The target was glutathione S-transferase from Pseudomonadota.

Target sequence: MITLYGIAASRTFRCLWMLEELSLEYRHEPIDYRDHAALDAPAYRQLNPNGRIPTLVDGELVLWESMAINLYLARRYGVDTGLWPDTVEDEGRAWQWSFWVMSEIEHSLLTVLMHQRLLPEEQRNPERAARHRGILRQPFAVLERALDERDWLAGTRFTVADLNVAAVLSWARPARLSLEDWPALDDWLDRCLDRPARKRAQRK

Starting antibody Fv, with its heavy chain (HC) and light chain (LC) each numbered sequentially: VH: QITLKESGPTLVKPTQTLTLTCTVSGFLDNDYDYNWIRQPPGKALEWLGVIIMAEYTFYNAAFMSRLTITKDNSKNQVVLTMNNMDPVDTATYYCARADWRITTNAFDYWGQGTLVTVSS VL: DIQMTQSPSSLSASVGDRVTITCKASQDISNYLAWYQQKPGKAPKLLIYDASKRFTGVPDRFSGSGYGTDFTFTISSLQPEDIATYFCQQSKRLPYTFGQGTKLEIK

The two are predicted to dock like this:
């Protein structure tokens, strides 16, 4: 029995997408990240001591951290479907890209999204958004170079490496952040986001 | 192709609440902004509001106290509710989509529109 | 609110003529400007976005230019099917606002 906690309009989307790619049966508990009573409840804190979403329960295993959840799900359930990389070297790349996207892109991209689109207009800081767009140029160039000579980040097919990175990069779209300067990245992101499982996850 | 279709009453009495539904063919997801825009007879278009990413709403301040926009992905619907209708609110009401790939918020697809007359 | 002022309000031209419509914003909107065509009884159709980029499927005779406050829309060679009202729209700041339109007639 697999249970995933968290509303789809959050970082939980990343894990909903993985579950849909795997075609797994699961229970979805859509706790809102703004529901402090639910997140602070002792029973939830025993599952996730950070009081955050997402949280995965798979039998007796409880995991948090969206990248770790997805790497676990792909390794455990995705080998036969090709969502786990075929070689130990490409497994290494899946780990590399998953840690890298969280450390190099996630914060700055969220900052751009918030200050360009989601915050009330009077709370937006255009100079801060511009700084973070500038910061993102270097890691976008890293992705562009990696994707210039290959279709996918770890091996020859879509895997958890692509899913984890694209789930973070998807914020570029609602941010209206143009990726025209990085055409291989832009094309790869479209290919990832056009997948039916991603669309199902977004609708949860 | 994507189509949008507005539905709801065509005649409303002053002070009543208008509810209009925009049904999106194919699928409704969080990849686009969905907007409500109206056009009074013989006059310029007026932007009413937008829903972004299923939950973020922004409204024209002139109408803000009377407007609610909601989204139901399971029904492929975006719903406009406008309270306390007045004869000056007589207009053709459109729902319109804005593609996130168009960085300057242009409306790439529009519904056919529905004329709402407010009269006693 | 950013006011969008179009001119002329109406225009009559012959098939093959070059047609120019202008739009002025009350404050700087960079390139956050779109142009729409609206035929009687129909919804607007997007022609130009980002001030100068043609939307998919829009004929080459339609073009746009400008930056800041002054924008121009041009039909290089007017066709009979181009009878319509044309609107500009800014998207730099909420609320998004539209010009009052230019009604184009074929002589």
């Amino acid at each position: 029995m697999i249970t995933l906690y968290g509303i789809a309009a959050s970082r939980t989307f990343r894990c909903l997408w993985m579950l849909e790619e795997l075609s797994l049966e699961y229970r979805h508990e859509p706790i809102d990240y703004r529901d402090h009573a639910a997140l602070d409840a002792p029973a939830y804190r025993q599952l996730n001591p950070n009081g955050r979403i997402p949280t995965l329960v798979d039998g007796e295993l409880v995991l948090w951290e969206s990248m770790a959840i997805n790497l676990y799900l792909a390794r455990r359930y995705g080998v036969d479907t090709g969502l786990w990389p075929d070689t130990v070297e490409d497994e290494g790349r899946a780990w590399q890209w998953s840690f890298w996207v969280m450390s190099e892109i996630e914060h700055s991209l969220l900052t751009v999204l918030m200050h360009q689109r989601l915050l009330p207009e009077e709370q937006r800081n255009p100079e801060r958004a511009a700084r973070h767009r500038g910061i993102l140029r270097q890691p976008f160039a890293v992705l562009e170079r990696a994707l210039d000579e290959r279709d996918w980040l770890a091996g020859t097919r879509f895997t958890v490496a692509d899913l984890n990175v694209a789930a973070v990069l998807s914020w570029a779209r609602p941010a209206r952040l143009s990726l025209e300067d990085w055409p291989a990245l832009d094309d790869w992101l479209d290919r990832c986001l056009d997948r039916p499982a991603r669309k199902r996850a977004q609708r949860k | 192709q994507i189509t949008l279709k507005e539905s709801g009453p065509t005649l409303v009495k002053p002070t009543q609440t208008l509810t209009l539904t925009c049904t999106v063919s194919g699928f409704l997801d969080n990849d686009y902004d969905y907007n409500w825009i109206r056009q009074p007879p013989g006059k310029a278009l007026e932007w009413l509001g937008v829903i972004i990413m299923a939950e973020y709403t922004f409204y024209n301040a002139a109408f803000m106290s009377r407007l609610t926009i909601t989204k139901d992905n399971s029904k492929n619907q975006v719903v406009l509710t406008m309270n306390n209708m007045d004869p000056v609110d007589t207009a053709t009401y459109y729902c319109a989509r804005a593609d996130w790939r168009i960085t300057t918020n242009a409306f790439d697809y529009w519904g056919q529109g529905t004329l709402v007359t407010v009269s006693s | 609110d950013i006011q969008m002022t179009q001119s002329p309000s109406s225009l009559s031209a012959s098939v093959g003529d070059r047609v120019t419509i202008t739009c002025k914003a009350s404050q700087d909107i960079s390139n956050y400007l779109a142009w729409y065509q609206q035929k009687p009884g129909k919804a607007p159709k997007l022609l130009i976005y980002d001030a100068s980029k043609r939307f998919t499927g829009v004929p080459d005779r339609f073009s746009g230019s400008g930056y800041g406050t002054d924008f121009t829309f041009t039909i290089s060679s007017l066709q009979p099917e181009d009878i319509a009202t044309y609107f500009c729209q800014q998207s730099k700041r909420l609320p998004y606002t539209f010009g009052q339109g230019t009604k184009l007639e074929i002589k």

Every structure and every effect on binding described here was predicted by computation rather than measured.

## Mutant 1: HC 101 and LC 94

HC Arg101Gly + LC Leu94Gly was tried, and predicted binding to the target dropped sharply. In the starting design, HC Arg101 in CDR-H3 formed salt bridges with target Asp186 and Asp190 and lay against target Arg173 despite their like charges. LC Leu94 in CDR-L3 rested on target Glu121 and hydrogen-bonded to it through its backbone. The mutant could not be placed reliably on the target. Glycine removes side-chain contacts and makes loops more flexible, so either substitution could have been responsible.

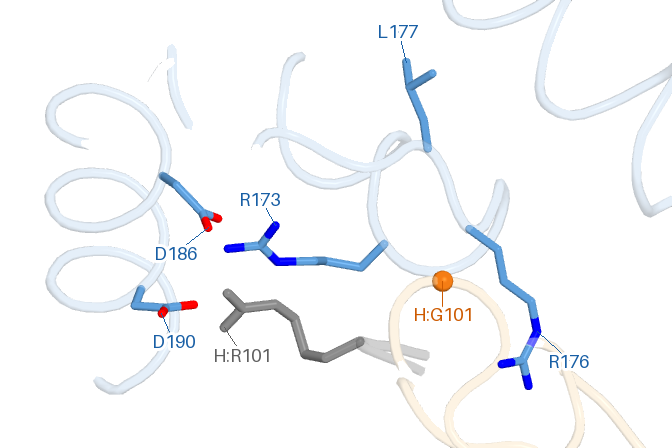
HC Arg101Gly is overlaid on the earlier pose near target Arg173, Asp186 and Asp190, with the old side chain gray, the new one orange and target residues blue. Only one of the repeated predictions is pictured each time, with dashes for its possible hydrogen bonds; the text counts only contacts that most of the models share.

## Mutant 2: HC 100 and 105

The HC Trp100Tyr + HC Asn105Asp variant was discarded, as it was predicted to bind worse than the starting design. Tyrosine kept the tryptophan's packing against target Arg173 and Pro174. HC Asn105 had packed against and hydrogen-bonded to target Arg176, whereas aspartate formed salt bridges with both Arg176 and Arg117. Elsewhere in CDR-H3, HC Arg101 lost its bridge to target Asp186. That loss may have contributed, but the contacts did not clearly explain the decline.

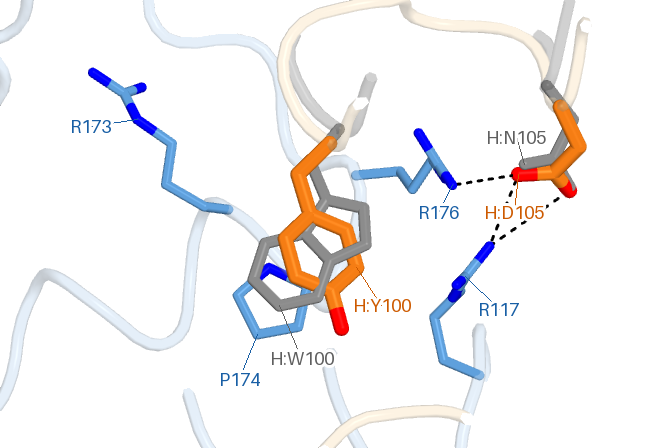
HC Trp100Tyr + HC Asn105Asp is shown with target Arg117, Arg173, Pro174 and Arg176.

## Mutant 3: HC 53 and 105

The binder with HC Met53Gly + HC Asn105Asp fell far short of the running best in predicted binding. HC Met53 in CDR-H2 had lain against target Leu118 and Pro174, and HC Asn105 had engaged target Arg176. No dependable complex emerged. Removing methionine plausibly left a hydrophobic patch uncovered, although its effect could not be separated from that of the aspartate.

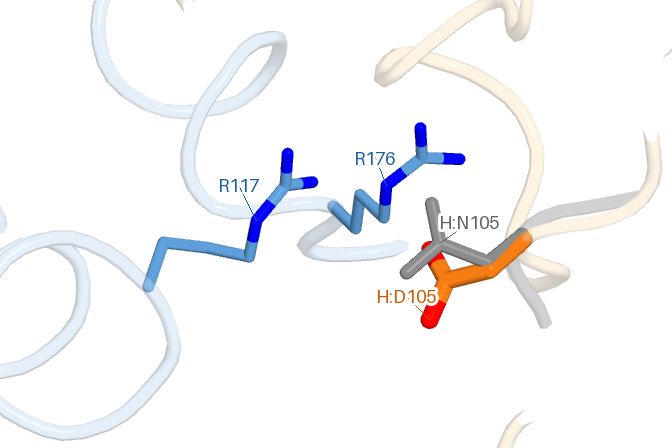
HC Asn105Asp is overlaid on the earlier pose beside target Arg117 and Arg176.

## Mutant 4: HC 28

Engineered into the running best, HC Leu28Ile greatly loosened modelled binding. This CDR-H1 leucine had only grazed target Arg203, yet the mutant had no well-defined position on the target. Direct contacts did not explain so large an effect. Isoleucine branches closer to the backbone and may have disturbed the shape of the loop.

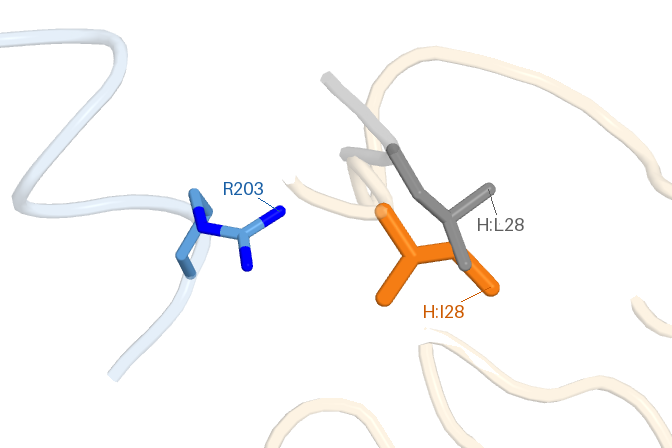
HC Leu28Ile is shown with target Arg203.

## Mutant 5: HC 30 and LC 94

When HC Asn30Thr + LC Leu94His was tried, computed binding fell steeply. HC Asn30 in CDR-H1 had packed against target Gln202 and hydrogen-bonded to its backbone, while LC Leu94 had contacted target Glu121. The mutant complex was too uncertain for its contacts to be read. A β-branched threonine or a polar histidine ring might have fitted its loop poorly, but neither was tested alone.

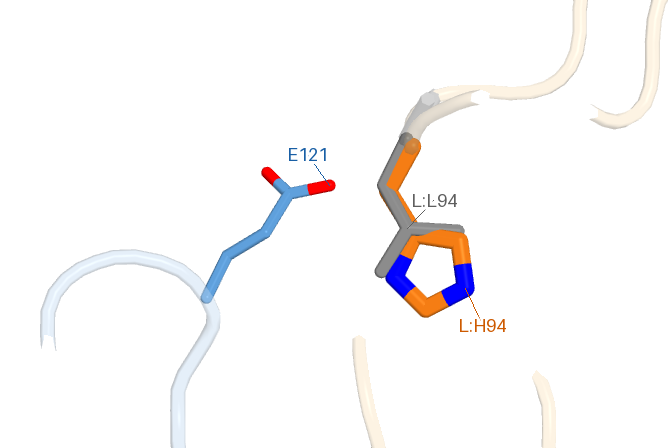
LC Leu94His is overlaid on the earlier pose next to target Glu121.

## Mutant 6: HC 53 and 105

The HC Met53Phe + HC Asn105Trp variant was rejected, with far weaker predicted binding. Rigid aromatic rings replaced the flexible methionine on target Leu118 and Pro174 and the small amide on target Arg176. No credible binding mode was found. Crowding at one or both sites was a possible cause.

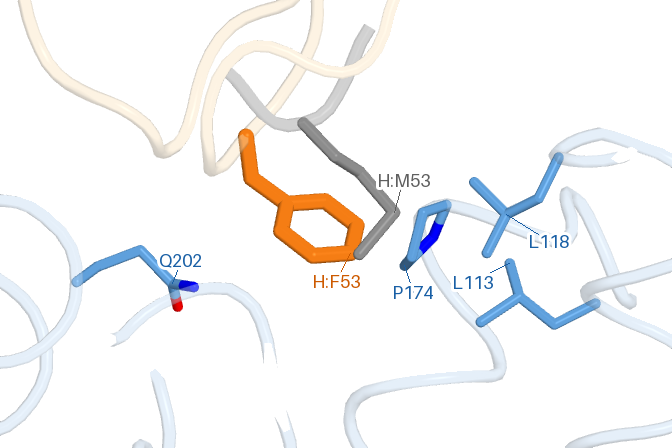
HC Met53Phe is shown among target Leu113, Leu118, Pro174 and Gln202.

## Mutant 7: HC 100

The binder with HC Trp100Gly was predicted to outbind the starting design and replaced it as the running best. Tryptophan had packed against target Arg173 and Pro174, whereas glycine only brushed Arg173 and Arg176. The surrounding interface rearranged: HC Asp29 took over the salt bridge to target Arg198 from HC Asp31, which now lay against target Arg173, and HC Ile52 gained contact with target Leu118. HC Asp99 lost its backbone hydrogen bond to target Arg176, and HC Arg101 its bridge to target Asp186. Removing the large indole may have let the loops settle more favorably, outweighing those losses.

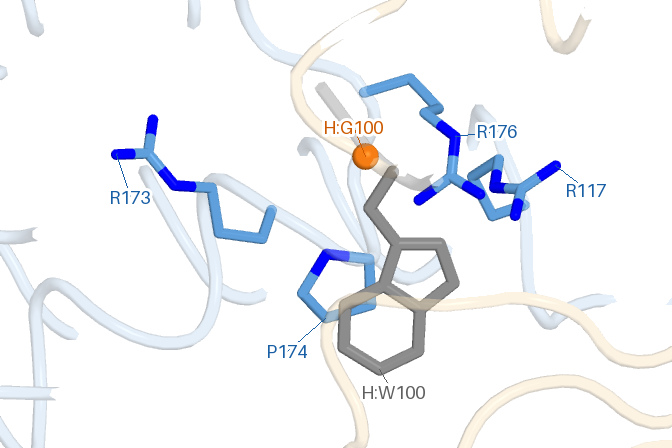
HC Trp100Gly is shown with target Arg117, Arg173, Pro174 and Arg176.

## Mutant 8: HC 33 and 56

Introduced into the new running best, HC Asp33Glu + HC Tyr56Trp severely weakened predicted binding. HC Asp33 in CDR-H1 had formed salt bridges with target Arg117 and Arg176, and HC Tyr56 in CDR-H2 had rested on target Leu118. The mutant's placement was unresolved. The substitutions preserved charge and aromatic character but added size, suggesting that at least one site needed a precise fit.

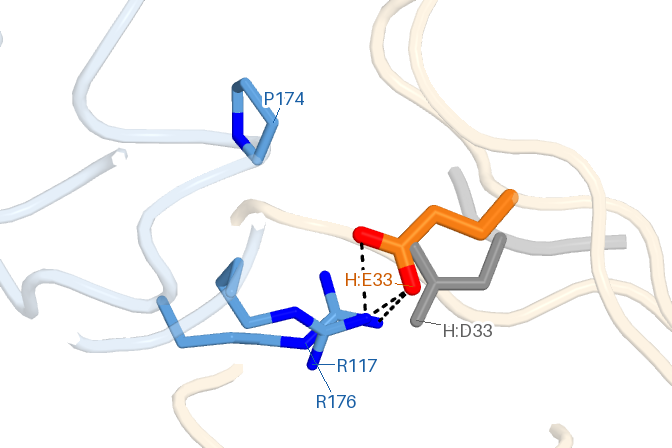
HC Asp33Glu is shown with target Arg117, Pro174 and Arg176.

## Mutant 9: HC 101 and LC 94

HC Arg101Lys + LC Leu94Asn was tried, and modelled binding rose, so both substitutions were carried forward with HC Gly100. Like arginine, lysine lay against the similarly charged target Arg173 and paired with target Asp190, but it also restored the salt bridge to Asp186. At LC 94, leucine had by now only marginal contact with target Glu121, as did asparagine. The recovered bridge was a plausible source of the gain, though the lysine was not tested separately.

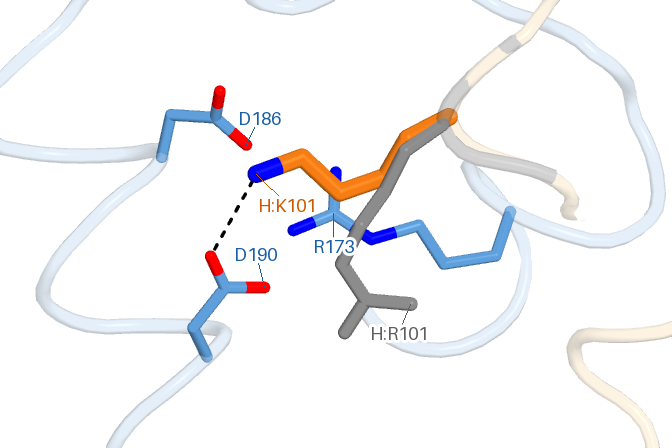
HC Arg101Lys is shown with target Arg173, Asp186 and Asp190.

## Mutant 10: HC 30

The HC Asn30Val variant brought no clear gain or loss in predicted binding and was not retained. Valine packed against target Gln202 as asparagine had. HC Phe27 also gained contact with that glutamine, and HC Tyr56 formed a hydrogen bond to target Tyr33, without net benefit. The amide at HC 30 therefore seemed dispensable in this background.

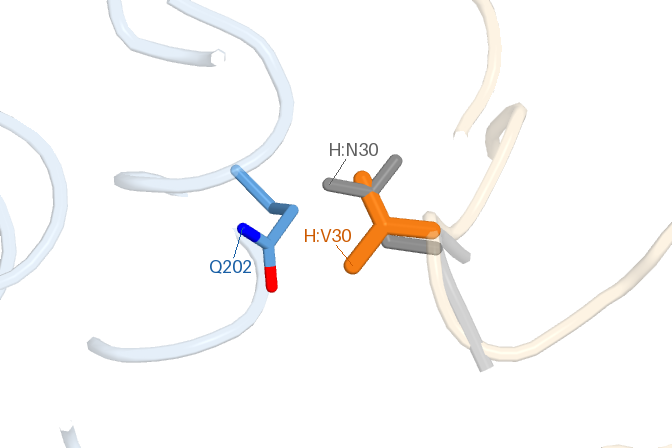
HC Asn30Val is shown beside target Gln202.

## Mutant 11: HC 53 and 102

The binder with HC Met53Lys + HC Ile102Glu was computed to underperform the running best by a wide margin. Methionine had nestled against target Leu113, Leu118 and Pro174, while HC Ile102 in CDR-H3 had scarcely reached target Arg176. No trustworthy complex was obtained. Burying a charge among nonpolar side chains is usually costly, which made lysine a likely contributor, although the glutamate could also have done harm.

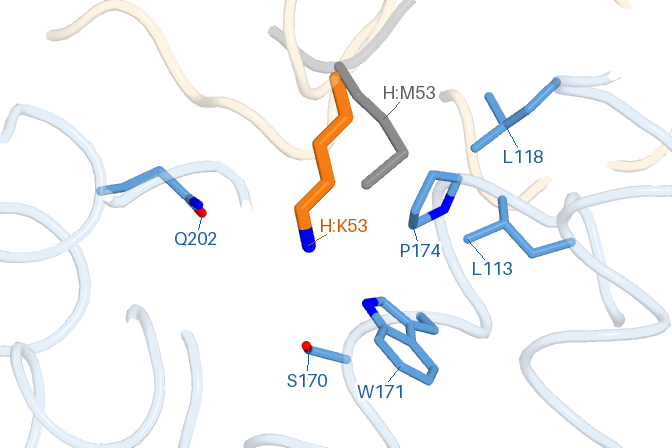
HC Met53Lys is overlaid on the earlier pose among target residues including Leu113, Leu118 and Pro174.

## Mutant 12: HC 33 and 52

Built into the running best, HC Asp33Ala + HC Ile52Thr drastically loosened expected binding. Alanine could not supply the aspartate's salt bridges to target Arg117 and Arg176. HC Ile52 in CDR-H2 had made only light contact with target Arg117 and Leu118. The mutant had no reliable orientation on the target. Loss of the charge pairing offered a ready explanation, but an effect of threonine could not be excluded.

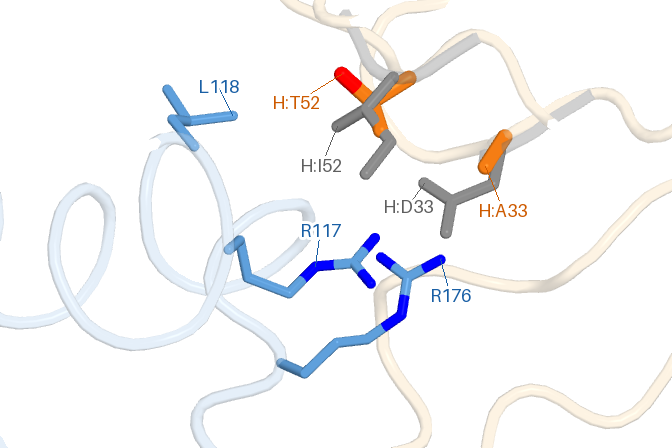
HC Asp33Ala + HC Ile52Thr is overlaid on the earlier pose with target Arg117, Leu118 and Arg176.

## Mutant 13: LC 96

With LC Tyr96Phe, predicted binding held about steady, and the running best was unchanged. The CDR-L3 tyrosine had just skimmed target Arg117, and phenylalanine made no consistent contact with the target. The hydroxyl apparently contributed little.

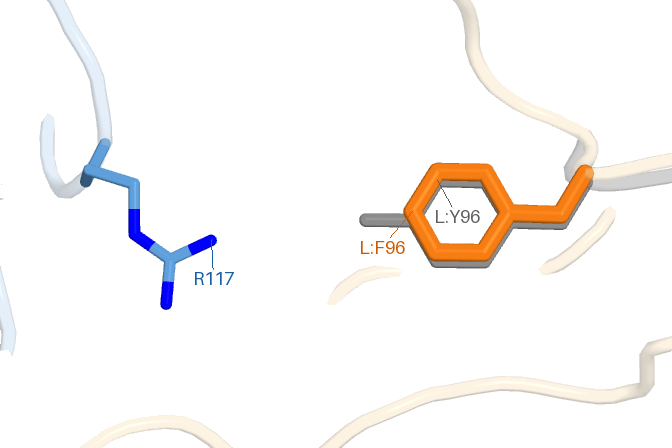
LC Tyr96Phe is shown with target Arg117.

## Mutant 14: HC 56

The HC Tyr56Phe variant was essentially neutral for modelled binding and was not carried forward. Both residues lay against target Leu118, suggesting that the ring supplied the useful contact and that this nonpolar neighbor had no need of the hydroxyl.

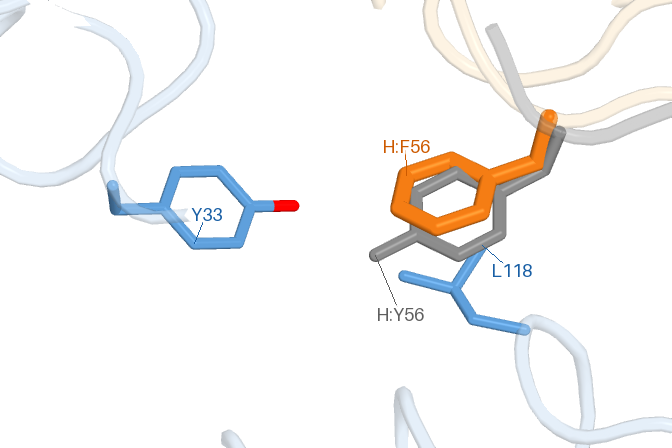
HC Tyr56Phe is shown with target Tyr33 and Leu118.

## Mutant 15: HC 52

The binder with HC Ile52Glu trailed far behind the running best in predicted binding. Isoleucine had touched target Arg117 and Leu118 only lightly, and the mutant gave no convincing complex. The nearby arginine was evidently not enough to make an acid favorable. Glutamate may have been poorly solvated beside the leucine, or repelled by HC Asp33, which already paired with that arginine.

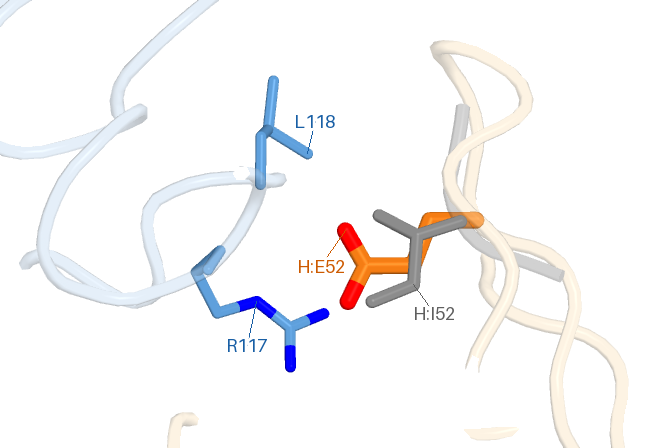
HC Ile52Glu is overlaid on the earlier pose beside target Arg117 and Leu118.

## Mutant 16: HC 31 and 100

Engineered into the running best, HC Asp31Tyr + HC Gly100Tyr tightened predicted binding, and both substitutions were kept. HC Asp31 had packed against target Arg173 and made a backbone hydrogen bond to Arg176. HC Tyr31 retained both interactions and spread across target Ser170, Pro174, Leu193 and Arg198. HC Tyr100 lay against target Arg173 and Arg176, which glycine had hardly reached. Target Gln202 gained packing from HC Phe27 and a backbone hydrogen bond from HC Leu28, while HC Lys101 ceased to pack against target Arg173. Tyrosine rings suit both flat guanidinium groups and aliphatic surfaces, which probably helped, although the credit could not be divided between the two.

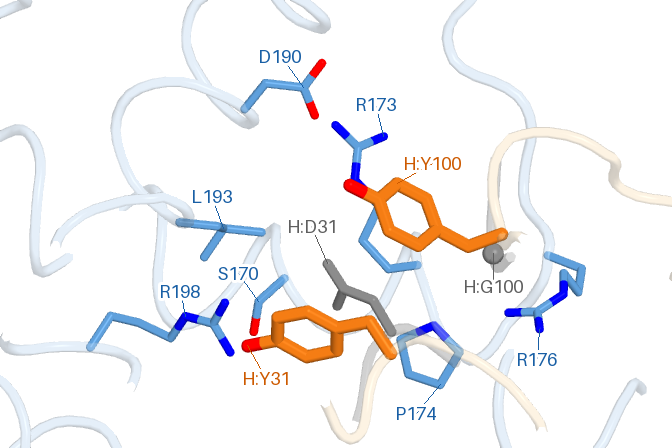
HC Asp31Tyr + HC Gly100Tyr is shown with target residues including Ser170, Arg173, Pro174, Arg176, Leu193 and Arg198.

## Final design and target preferences

Mutant 16 was the best design overall, with a confidently modelled interface and far better predicted binding than the starting Fv. It differed from the start by HC Asp31Tyr + HC Trp100Tyr + HC Arg101Lys + LC Leu94Asn.

Final sequence: VH: QITLKESGPTLVKPTQTLTLTCTVSGFLDNYYDYNWIRQPPGKALEWLGVIIMAEYTFYNAAFMSRLTITKDNSKNQVVLTMNNMDPVDTATYYCARADYKITTNAFDYWGQGTLVTVSS VL: DIQMTQSPSSLSASVGDRVTITCKASQDISNYLAWYQQKPGKAPKLLIYDASKRFTGVPDRFSGSGYGTDFTFTISSLQPEDIATYFCQQSKRNPYTFGQGTKLEIK

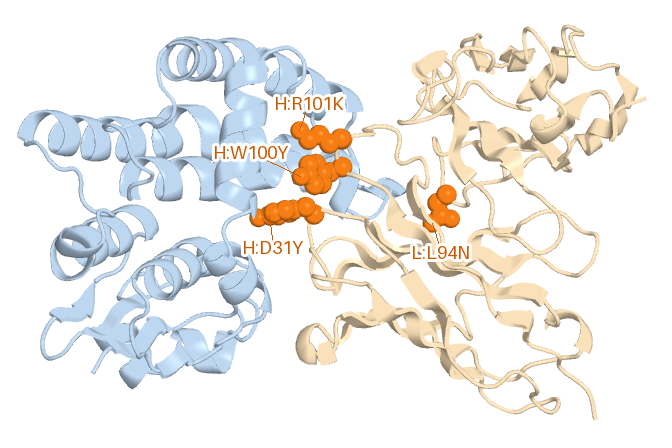
The final complex is shown with the target pale blue, the binder pale orange and the side chains that differ from the start as orange spheres.

The predictions favored an interface carried by the heavy-chain loops. Target Arg117 and Arg176 were met by the short acid HC Asp33 and the neutral amide HC Asn105. Tyrosines at HC 31 and 100, introduced together, covered the surface around target Arg173. Further salt bridges joined HC Asp29 to target Arg198, HC Glu55 to target Arg34, and HC Lys101 to target Asp190. The target's nonpolar patch of Leu113, Leu118 and Pro174 suited a flexible methionine at HC 53, supported by aromatic rings at HC 56 and 58, while HC Phe27, Leu28 and Asn30 held the target helix around Gln202. The light chain added a backbone hydrogen bond from LC Asn94 to target Glu121. Valine at HC 30 and phenylalanine at HC 56 or LC 96 were tolerated without benefit.

On the evidence of single substitutions, the predictions disfavored isoleucine at HC 28, glutamate at HC 52 and tryptophan at HC 100. Less conclusively, because the substitutions came in pairs, they also disfavored replacing HC Asp33, Met53 or Asn105, or removing the basic side chain at HC 101. Although this surface was rich in arginine, every mutant that added an acid fared worse, and the predictions favored keeping the well-placed charge pairs and building tyrosine packing around them.